Interviewer: The target is a YlxR domain-containing protein from Bacilli.

Target sequence: MKPRKIPMRKDIVTGEMVPKKELVRIVRTPEGNVILDPSNRANGRGAYISLSVDVAETAKKKRIFDKVFETKLEEQFYDELIAYVDHQAARKELFGDAK

Starting nanobody, numbered sequentially: EVQLVESGGGLVQPGGSLRLSCAASGRTSDILAMAWFRQAPGQEREFVAGIAVFTGKTLYADSVRGRFTNSRDNSKNTLYLQMNSLRAEDTAVYYCAASVGIRSRPQEKPSDFDYWGQGTLVTVSS

Structure prediction before any mutation:
């Protein structure tokens, strides 16, 4: 048997180690752009949170990504993150894994 | 692996209306933002309108604000552009674009988008 370890990342809101595929990535690119990047397409310093509406709302309330990325983010960016996470959580409950 | 197909272009009189459609297929669940761009002969591609998929927030170029309406039918993965009060300067090939990320700034540059359709021609004849 050759088990592969599942990549784990810390949810920066809860502090819990979570499988990377159950997280959503936010990244600050070398150019200074902050991007909601679920497809892992952008290069840069990544931070992760669970696909949980409560966690995403907490991230907004505490402005976690402003602190992590050392920049001011518009409220709309957090609203886009919450809406994305809400959609993904609902899909997971209906179909299992996010697809 | 997202495919975008525009339709609805054609010839219309000044003051008229057209509705463009952009049907998305493939890995459509990866799409977080969509937009319309246009390009007249000899011109650069110009941002027209954008929409964030999950919030529905829209953004318009100043030149079309109040005349064009960007909307999306989530059940059909289809982006629409309702164009009213058309003018000769609206004549262009209209392109649909999609992005698999959301930037913390307005996404109005062609480089902000990952997938493109082949375009649909709109001609407004005076």
């Amino acid at each position: 048997m050759k088990p592969r370890k599942i990549p784990m990342r810390k949810d920066i809101v809860t502090g819990e180690m979570v499988p990377k595929k159950e997280l959503v990535r936010i990244v600050r690119t070398p150019e200074g752009n902050v991007i909601l990047d679920p497809s892992n397409r952008a290069n840069g310093r990544g931070a992760y949170i669970s696909l949980s509406v409560d966690v995403a709302e907490t991230a907004k309330k505490k402005r976690i990504f402003d602190k992590v990325f050392e920049t001011k983010l518009e409220e709309q960016f957090y609203d886009e993150l919450i809406a994305y996470v809400d959609h993904q959580a609902a899909r997971k409950e209906l179909f299992g894994d996010a697809k | 692996e997202v495919q975008l197909v525009e339709s609805g272009g054609g010839l219309v009189q000044p003051g008229g209306s057209l509705r463009l459609s952009c049907a998305a297929s493939g890995r459509t669940s990866d799409i977080l933002a969509m937009a319309w761009f246009r390009q007249a002969p000899g011109q650069e591609r110009e941002f027209v309108a954008g929409i964030a998929v999950f919030t529905g927030k829209t953004l318009y170029a100043d030149s079309v604000r109040g005349r064009f309406t960007n909307s999306r039918d989530n059940s059909k993965n289809t982006l629409y552009l309702q164009m009213n009060s058309l003018r000769a300067e609206d004549t262009a090939v209209y392109y649909c674009a999609a992005s698999v990320g959301i930037r913390s700034r307005p996404q109005e540059k062609p480089s902000d988008f990952d997938y493109w359709g082949q375009g649909t021609l709109v001609t407004v004849s005076s």

Designer: All structures and binding outcomes here are computed predictions, and none is a measurement.

Interviewer: The first trial is F54→M/S104→G, in the nanobody's CDR2 and CDR3. What happens?

Designer: Predicted binding is greatly reduced. M54 keeps the phenylalanine's contacts with target A83, Y84 and H87. G104 still pairs with the backbone of target V34 and adds a backbone bond to E74, but loses serine's side-chain hydrogen bond and its packing against V34 and F77. Either mutation could be responsible.

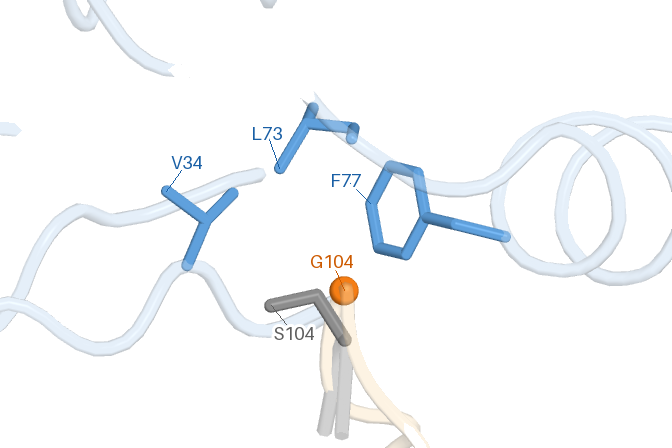
S104→G beside target V34, L73 and F77, with the old side chain gray, the new one orange and target residues blue. Here and below, any dashes link polar atoms that lie close in one sampled model; the text follows the consensus of the predictions, so the two can differ.

Interviewer: What about D30→T/L32→V in CDR1, together with K57→N in CDR2?

Designer: That scores far below the parent sequence, with no reliable binding arrangement predicted. In the parent, L32 rests against target L36, P38 and Y84, K57 lies along Q76, and D30 only grazes S39. Valine may be too short for that hydrophobic patch, but the mutations can't be separated.

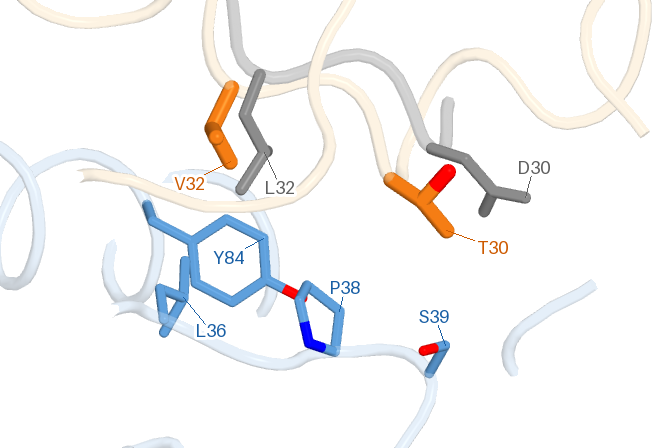
L32→V and D30→T near target L36, P38, S39 and Y84.

Interviewer: And G101→V alone, in CDR3?

Designer: It is expected to be a stronger binder. Glycine hardly reaches target I35 and L36, whereas valine sits against I35 and D37. The nanobody's I102 also gains target F77, although V100 loses S39. A small branched side chain probably fills unused space along the target's strand. This becomes the parent sequence.

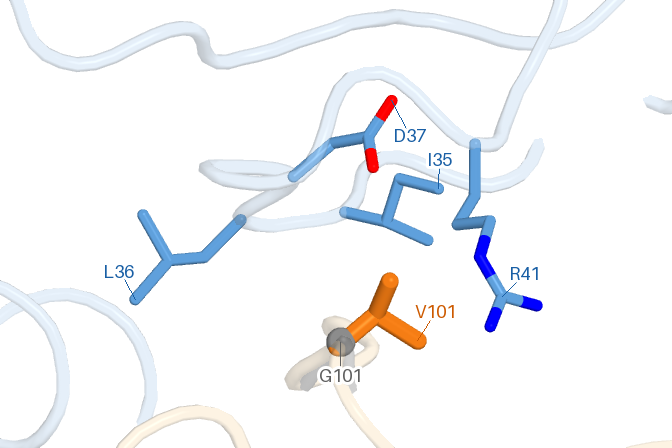
G101→V with target I35, L36, D37 and R41.

Interviewer: How does S29→Q/F54→H/Y115→K fare?

Designer: It is predicted to be very damaging. In CDR3, Y115 hydrogen-bonds to target R41, while lysine makes no lasting contact. Q29 in CDR1 loses serine's faint touch on target R91. H54 keeps the same neighbours as phenylalanine but is more polar. The lost bond and the added polarity are both plausible costs.

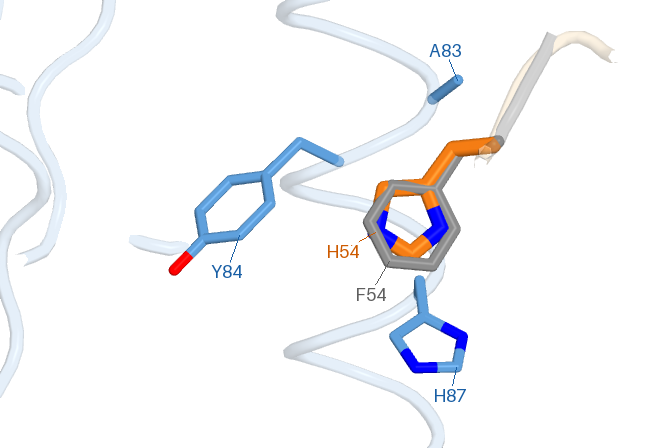
F54→H against target A83, Y84 and H87.

Interviewer: What does R105→N do in CDR3?

Designer: It is expected to hurt badly. Both residues merely brush target N33 in this comparison, so the local contacts don't explain it. Elsewhere, the nanobody's L32 loses target L36 and T55 loses its hydrogen bond to E80, while K57 gains one to Q76. The whole nanobody may sit a little differently.

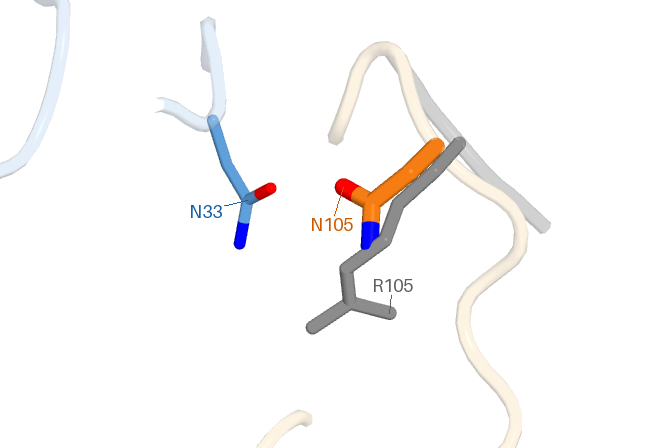
R105→N near target N33.

Interviewer: Staying in CDR3, what about I102→R?

Designer: The variant is expected to be a much weaker binder, and its placement is uncertain. I102 pairs its backbone with target L36 and tucks its side chain among L36, F77 and E80. Arginine might seem a partner for E80, but putting a long, charged group beside leucine and phenylalanine probably costs too much.

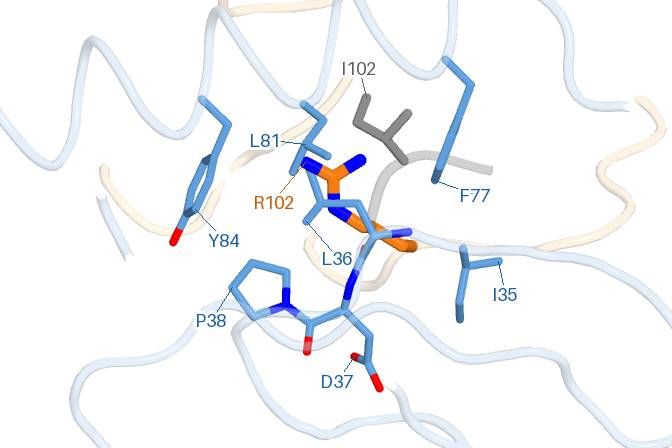
I102→R overlaid on the parent's pose, among target L36, P38, F77, L81 and Y84.

Interviewer: Next is F54→L/I102→Y/S104→G.

Designer: Predicted binding falls sharply. Y102 retains isoleucine's contacts. L54 loses target H87 while gaining a backbone hydrogen bond to E80, and the nanobody's L32 loses Y84. G104 again keeps backbone pairing with target V34 but gives up the packing against V34 and F77. That recurring loss is suggestive, though glycine is not tested alone here.

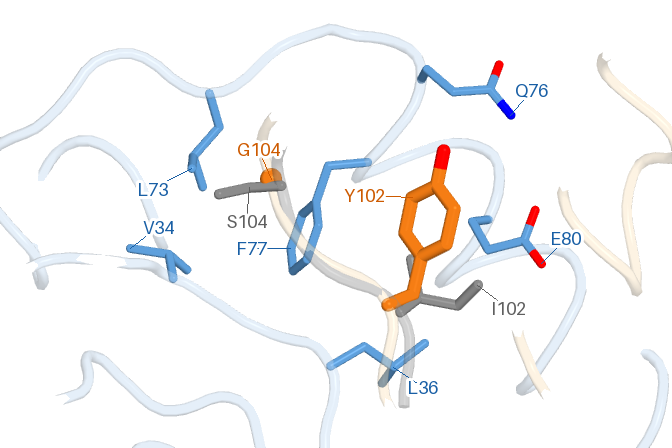
I102→Y and S104→G with target V34, L36, F77 and E80.

Interviewer: What if the only mutation is S104→M?

Designer: It scores far below the parent sequence, and no dependable complex emerges. Serine fits against target V34 and F77, right where the two backbones meet. I infer that methionine is too large for that space and disrupts the pairing.

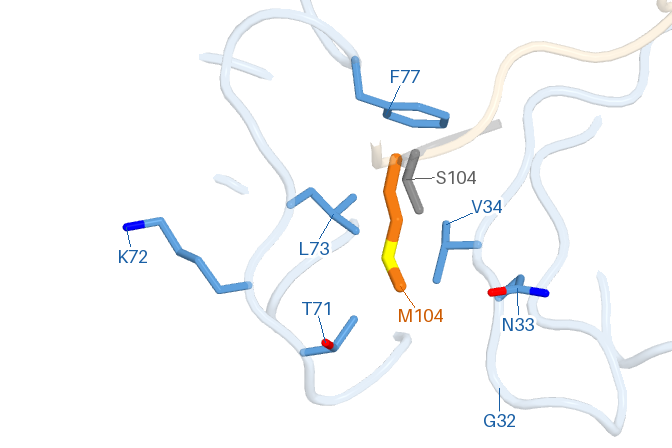
S104→M near target N33, V34, L73 and F77.

Interviewer: How about D30→N/T55→Y/R105→Q?

Designer: Predicted binding is reduced. In CDR2, Y55 spreads over target Q76, D79, E80 and A83 but lacks threonine's hydrogen bond to E80. Q105 drifts from target N33, and N30 stays marginal. The nanobody's L32 and V100 also lose target L36 and R41, respectively. Broader contact at 55 doesn't appear to offset the combined losses.

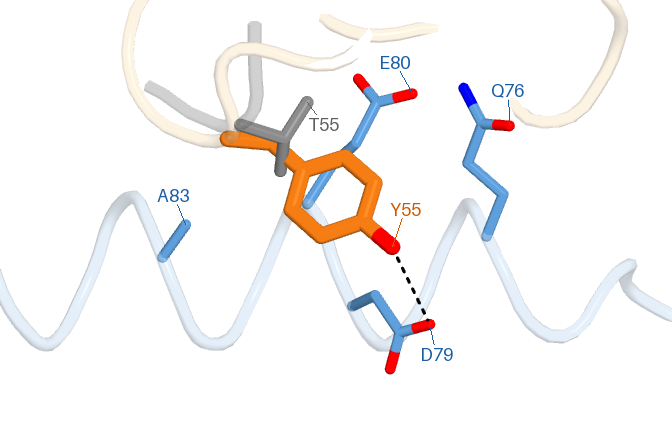
T55→Y over target Q76, D79, E80 and A83.

Interviewer: And A52→S/K57→F, both in CDR2?

Designer: That pair is expected to help. Alanine scarcely touches target E80, whereas serine's hydroxyl hydrogen-bonds to it, joining the nanobody's T55. F57 lies against target Q76 as lysine does, perhaps offering a flatter, less flexible surface. The new bond is an attractive explanation, but neither mutation is isolated. Both enter the parent sequence.

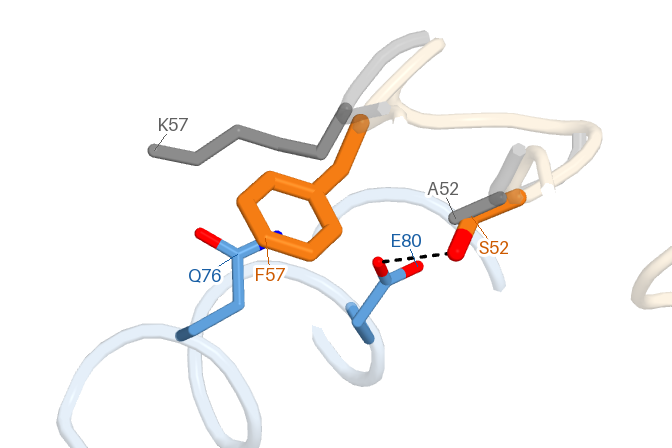
K57→F and A52→S beside target Q76 and E80.

Interviewer: What comes of F54→L/Y115→A?

Designer: This is expected to be a weaker binder. L54 still meets target A83, Y84 and H87, but A115 cannot make tyrosine's hydrogen bond to R41, and the nanobody's L32 loses target L36. Either the missing bond or the missing ring at 54 could matter.

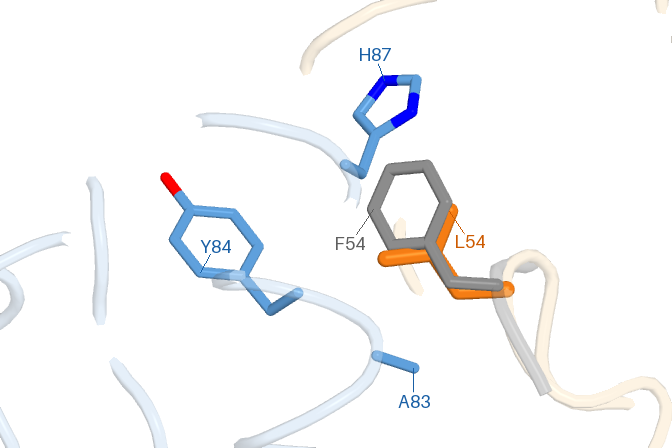
F54→L against target A83, Y84 and H87.

Interviewer: Then D30→E/S52→A/F57→K, which includes the starting residues at 52 and 57?

Designer: It scores below the parent sequence. A52 gives up the hydrogen bond to target E80, K57 stays against Q76, and E30 only skims S39 and R41. This is consistent with serine and phenylalanine being useful as a pair, though E30 may contribute.

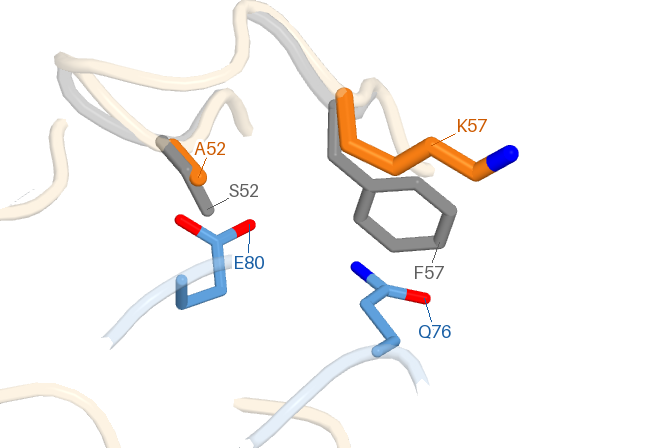
F57→K and S52→A beside target Q76 and E80.

Interviewer: What is the prediction for S52→D/T55→I?

Designer: It is predicted to be severely damaging. Both hydroxyls that bond to target E80 disappear. D52 puts a negative charge next to that glutamate, and I55 offers only nonpolar contact with D79, E80 and A83. The nanobody's L32 also loses target L36. Charge repulsion and lost hydrogen bonds probably compound each other.

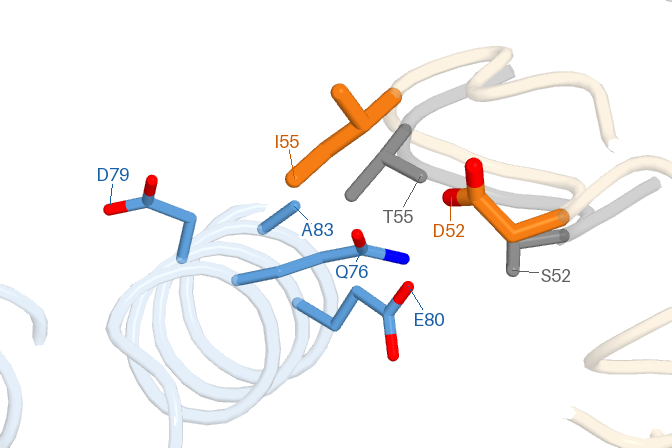
T55→I and S52→D with target Q76, D79, E80 and A83.

Interviewer: Back in CDR3, what about R103→Y/S104→A/S111→R?

Designer: Predicted binding is improved. Y103 keeps arginine's contact with target I35 and adds N33, plausibly by laying its ring across the strand. A104 keeps the backbone pairing with target V34 and the packing against V34 and F77, so serine's hydroxyl seems dispensable. Position 111 has no persistent target contact before or after. The credit can't be divided, and all three join the parent sequence.

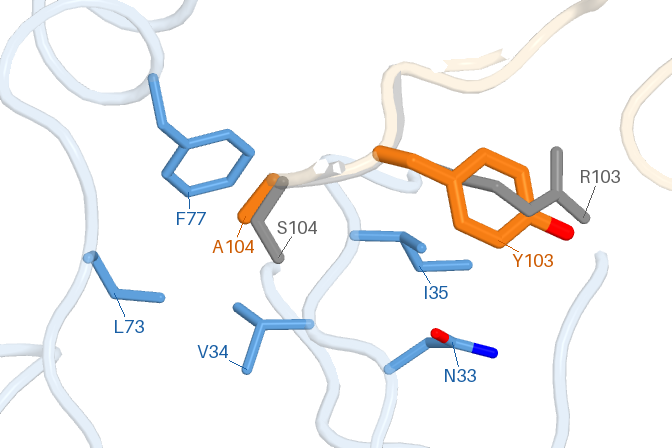
S104→A and R103→Y along target N33, V34, I35 and F77.

Interviewer: How does D30→Y/S52→E compare?

Designer: It scores far lower, and the nanobody cannot be placed with confidence. D30 is peripheral, just reaching target S39, but S52 bonds to E80. Glutamate at 52 would probably repel E80, as aspartate appears to, although the bulky Y30 may also interfere.

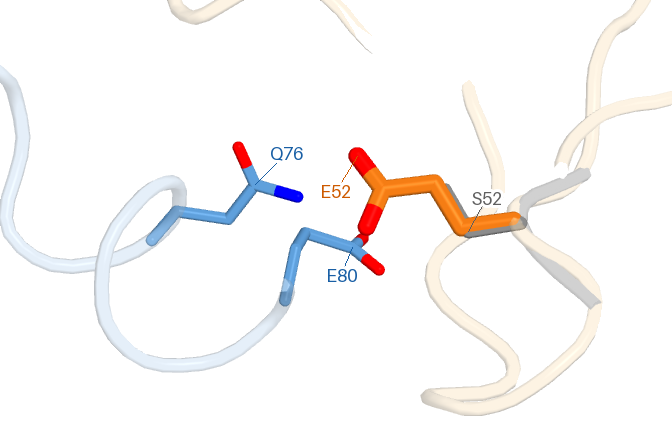
S52→E overlaid on the parent's pose, near target Q76 and E80.

Interviewer: And F54→Y by itself?

Designer: It is predicted to be tolerated, with binding essentially unchanged. Tyrosine covers target A83, Y84 and H87 just as phenylalanine does. The shared ring presumably does the work on this helix face, with the hydroxyl adding little. The parent sequence keeps F54.

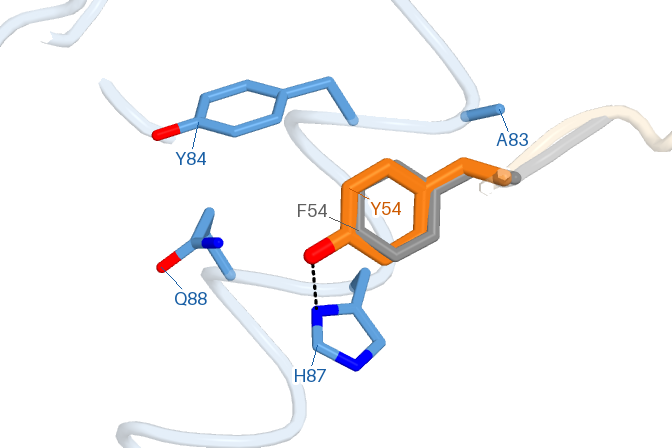
F54→Y with target A83, Y84, H87 and Q88.

Interviewer: What does L32→Y do in CDR1?

Designer: It is expected to hurt a great deal. Tyrosine still reaches target P38 and Y84 but loses L36. In CDR3, V100 loses target R41 and V101 loses D37. The larger ring may fit poorly and push the neighbouring loop away from the target.

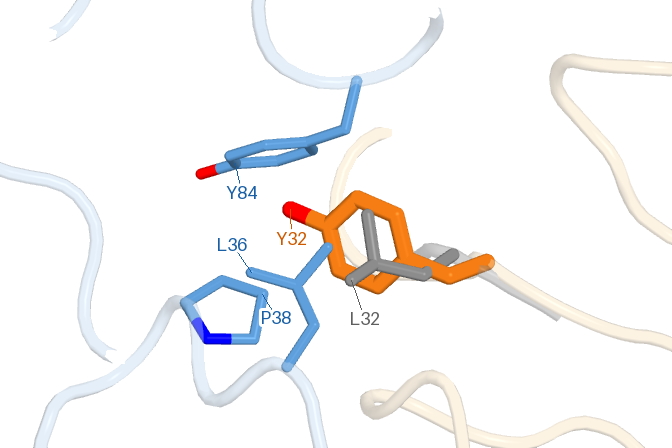
L32→Y among target L36, P38 and Y84.

Interviewer: What about T55→K/Y103→L?

Designer: The variant is expected to be a weaker binder. K55 lies against target D79, E80 and A83 without a salt bridge, and threonine's hydrogen bond is gone. L103 keeps target I35 but loses N33. The nanobody's F57 gains target D79 and E80, apparently without making up the difference. The parent sequence stays as it is.

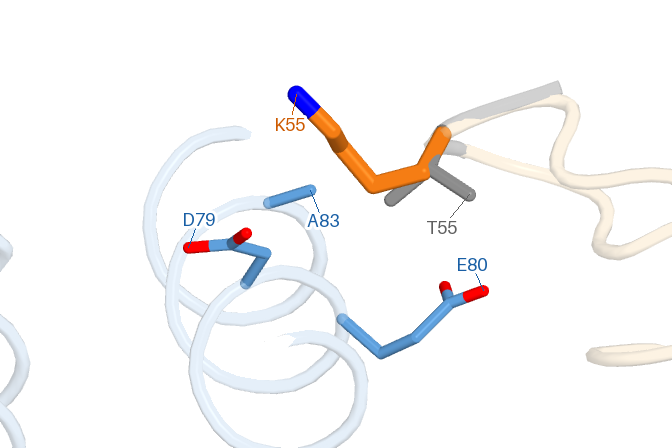
T55→K beside target D79, E80 and A83.

Interviewer: Which design comes out best overall?

Designer: The one carrying A52→S/K57→F/G101→V/R103→Y/S104→A/S111→R. It is expected to be a much stronger binder than the starting nanobody, and its interface is predicted with confidence.

Final sequence: EVQLVESGGGLVQPGGSLRLSCAASGRTSDILAMAWFRQAPGQEREFVAGISVFTGFTLYADSVRGRFTNSRDNSKNTLYLQMNSLRAEDTAVYYCAASVVIYARPQEKPRDFDYWGQGTLVTVSS

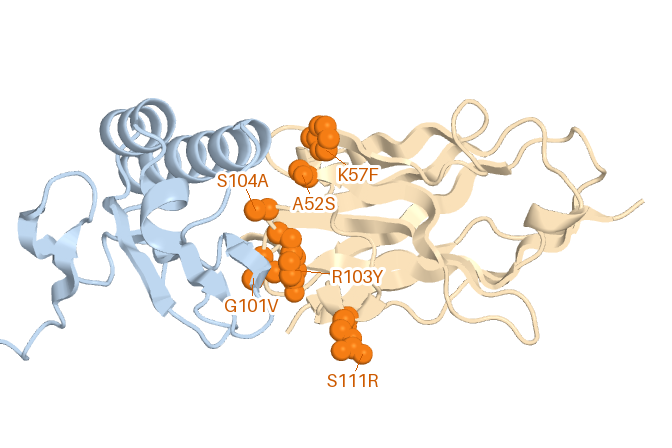
The whole final complex, with the target pale blue, the nanobody pale orange and side chains that differ from the start as orange spheres.

Interviewer: So what does this target want from a binder?

Designer: The predictions favor a CDR3 that runs along the target's strand, with backbone bonds from 102 to L36 and from 104 to V34. Around those, they favor valine at 101, hydrophobic isoleucine at 102 and a small side chain at 104, alanine or serine. Tyrosine suits 103, though its support comes from combined mutations. R105, which bonds to target N33 in the final model, is worth keeping, as probably is Y115.

On the target's helix, they favor small hydroxyl side chains at binder positions 52 and 55 to bond with E80, phenylalanine or tyrosine at 54 over A83, Y84 and H87, and possibly phenylalanine at 57 against Q76. Leucine at 32 bridges target L36, P38 and Y84.

The clearest things to avoid are arginine at 102, methionine at 104, tyrosine at 32 and asparagine at 105, each predicted to be very damaging alone. Acidic residues at 52, glycine at 104 and replacements for T55 also look unfavorable, though they appear only alongside other mutations.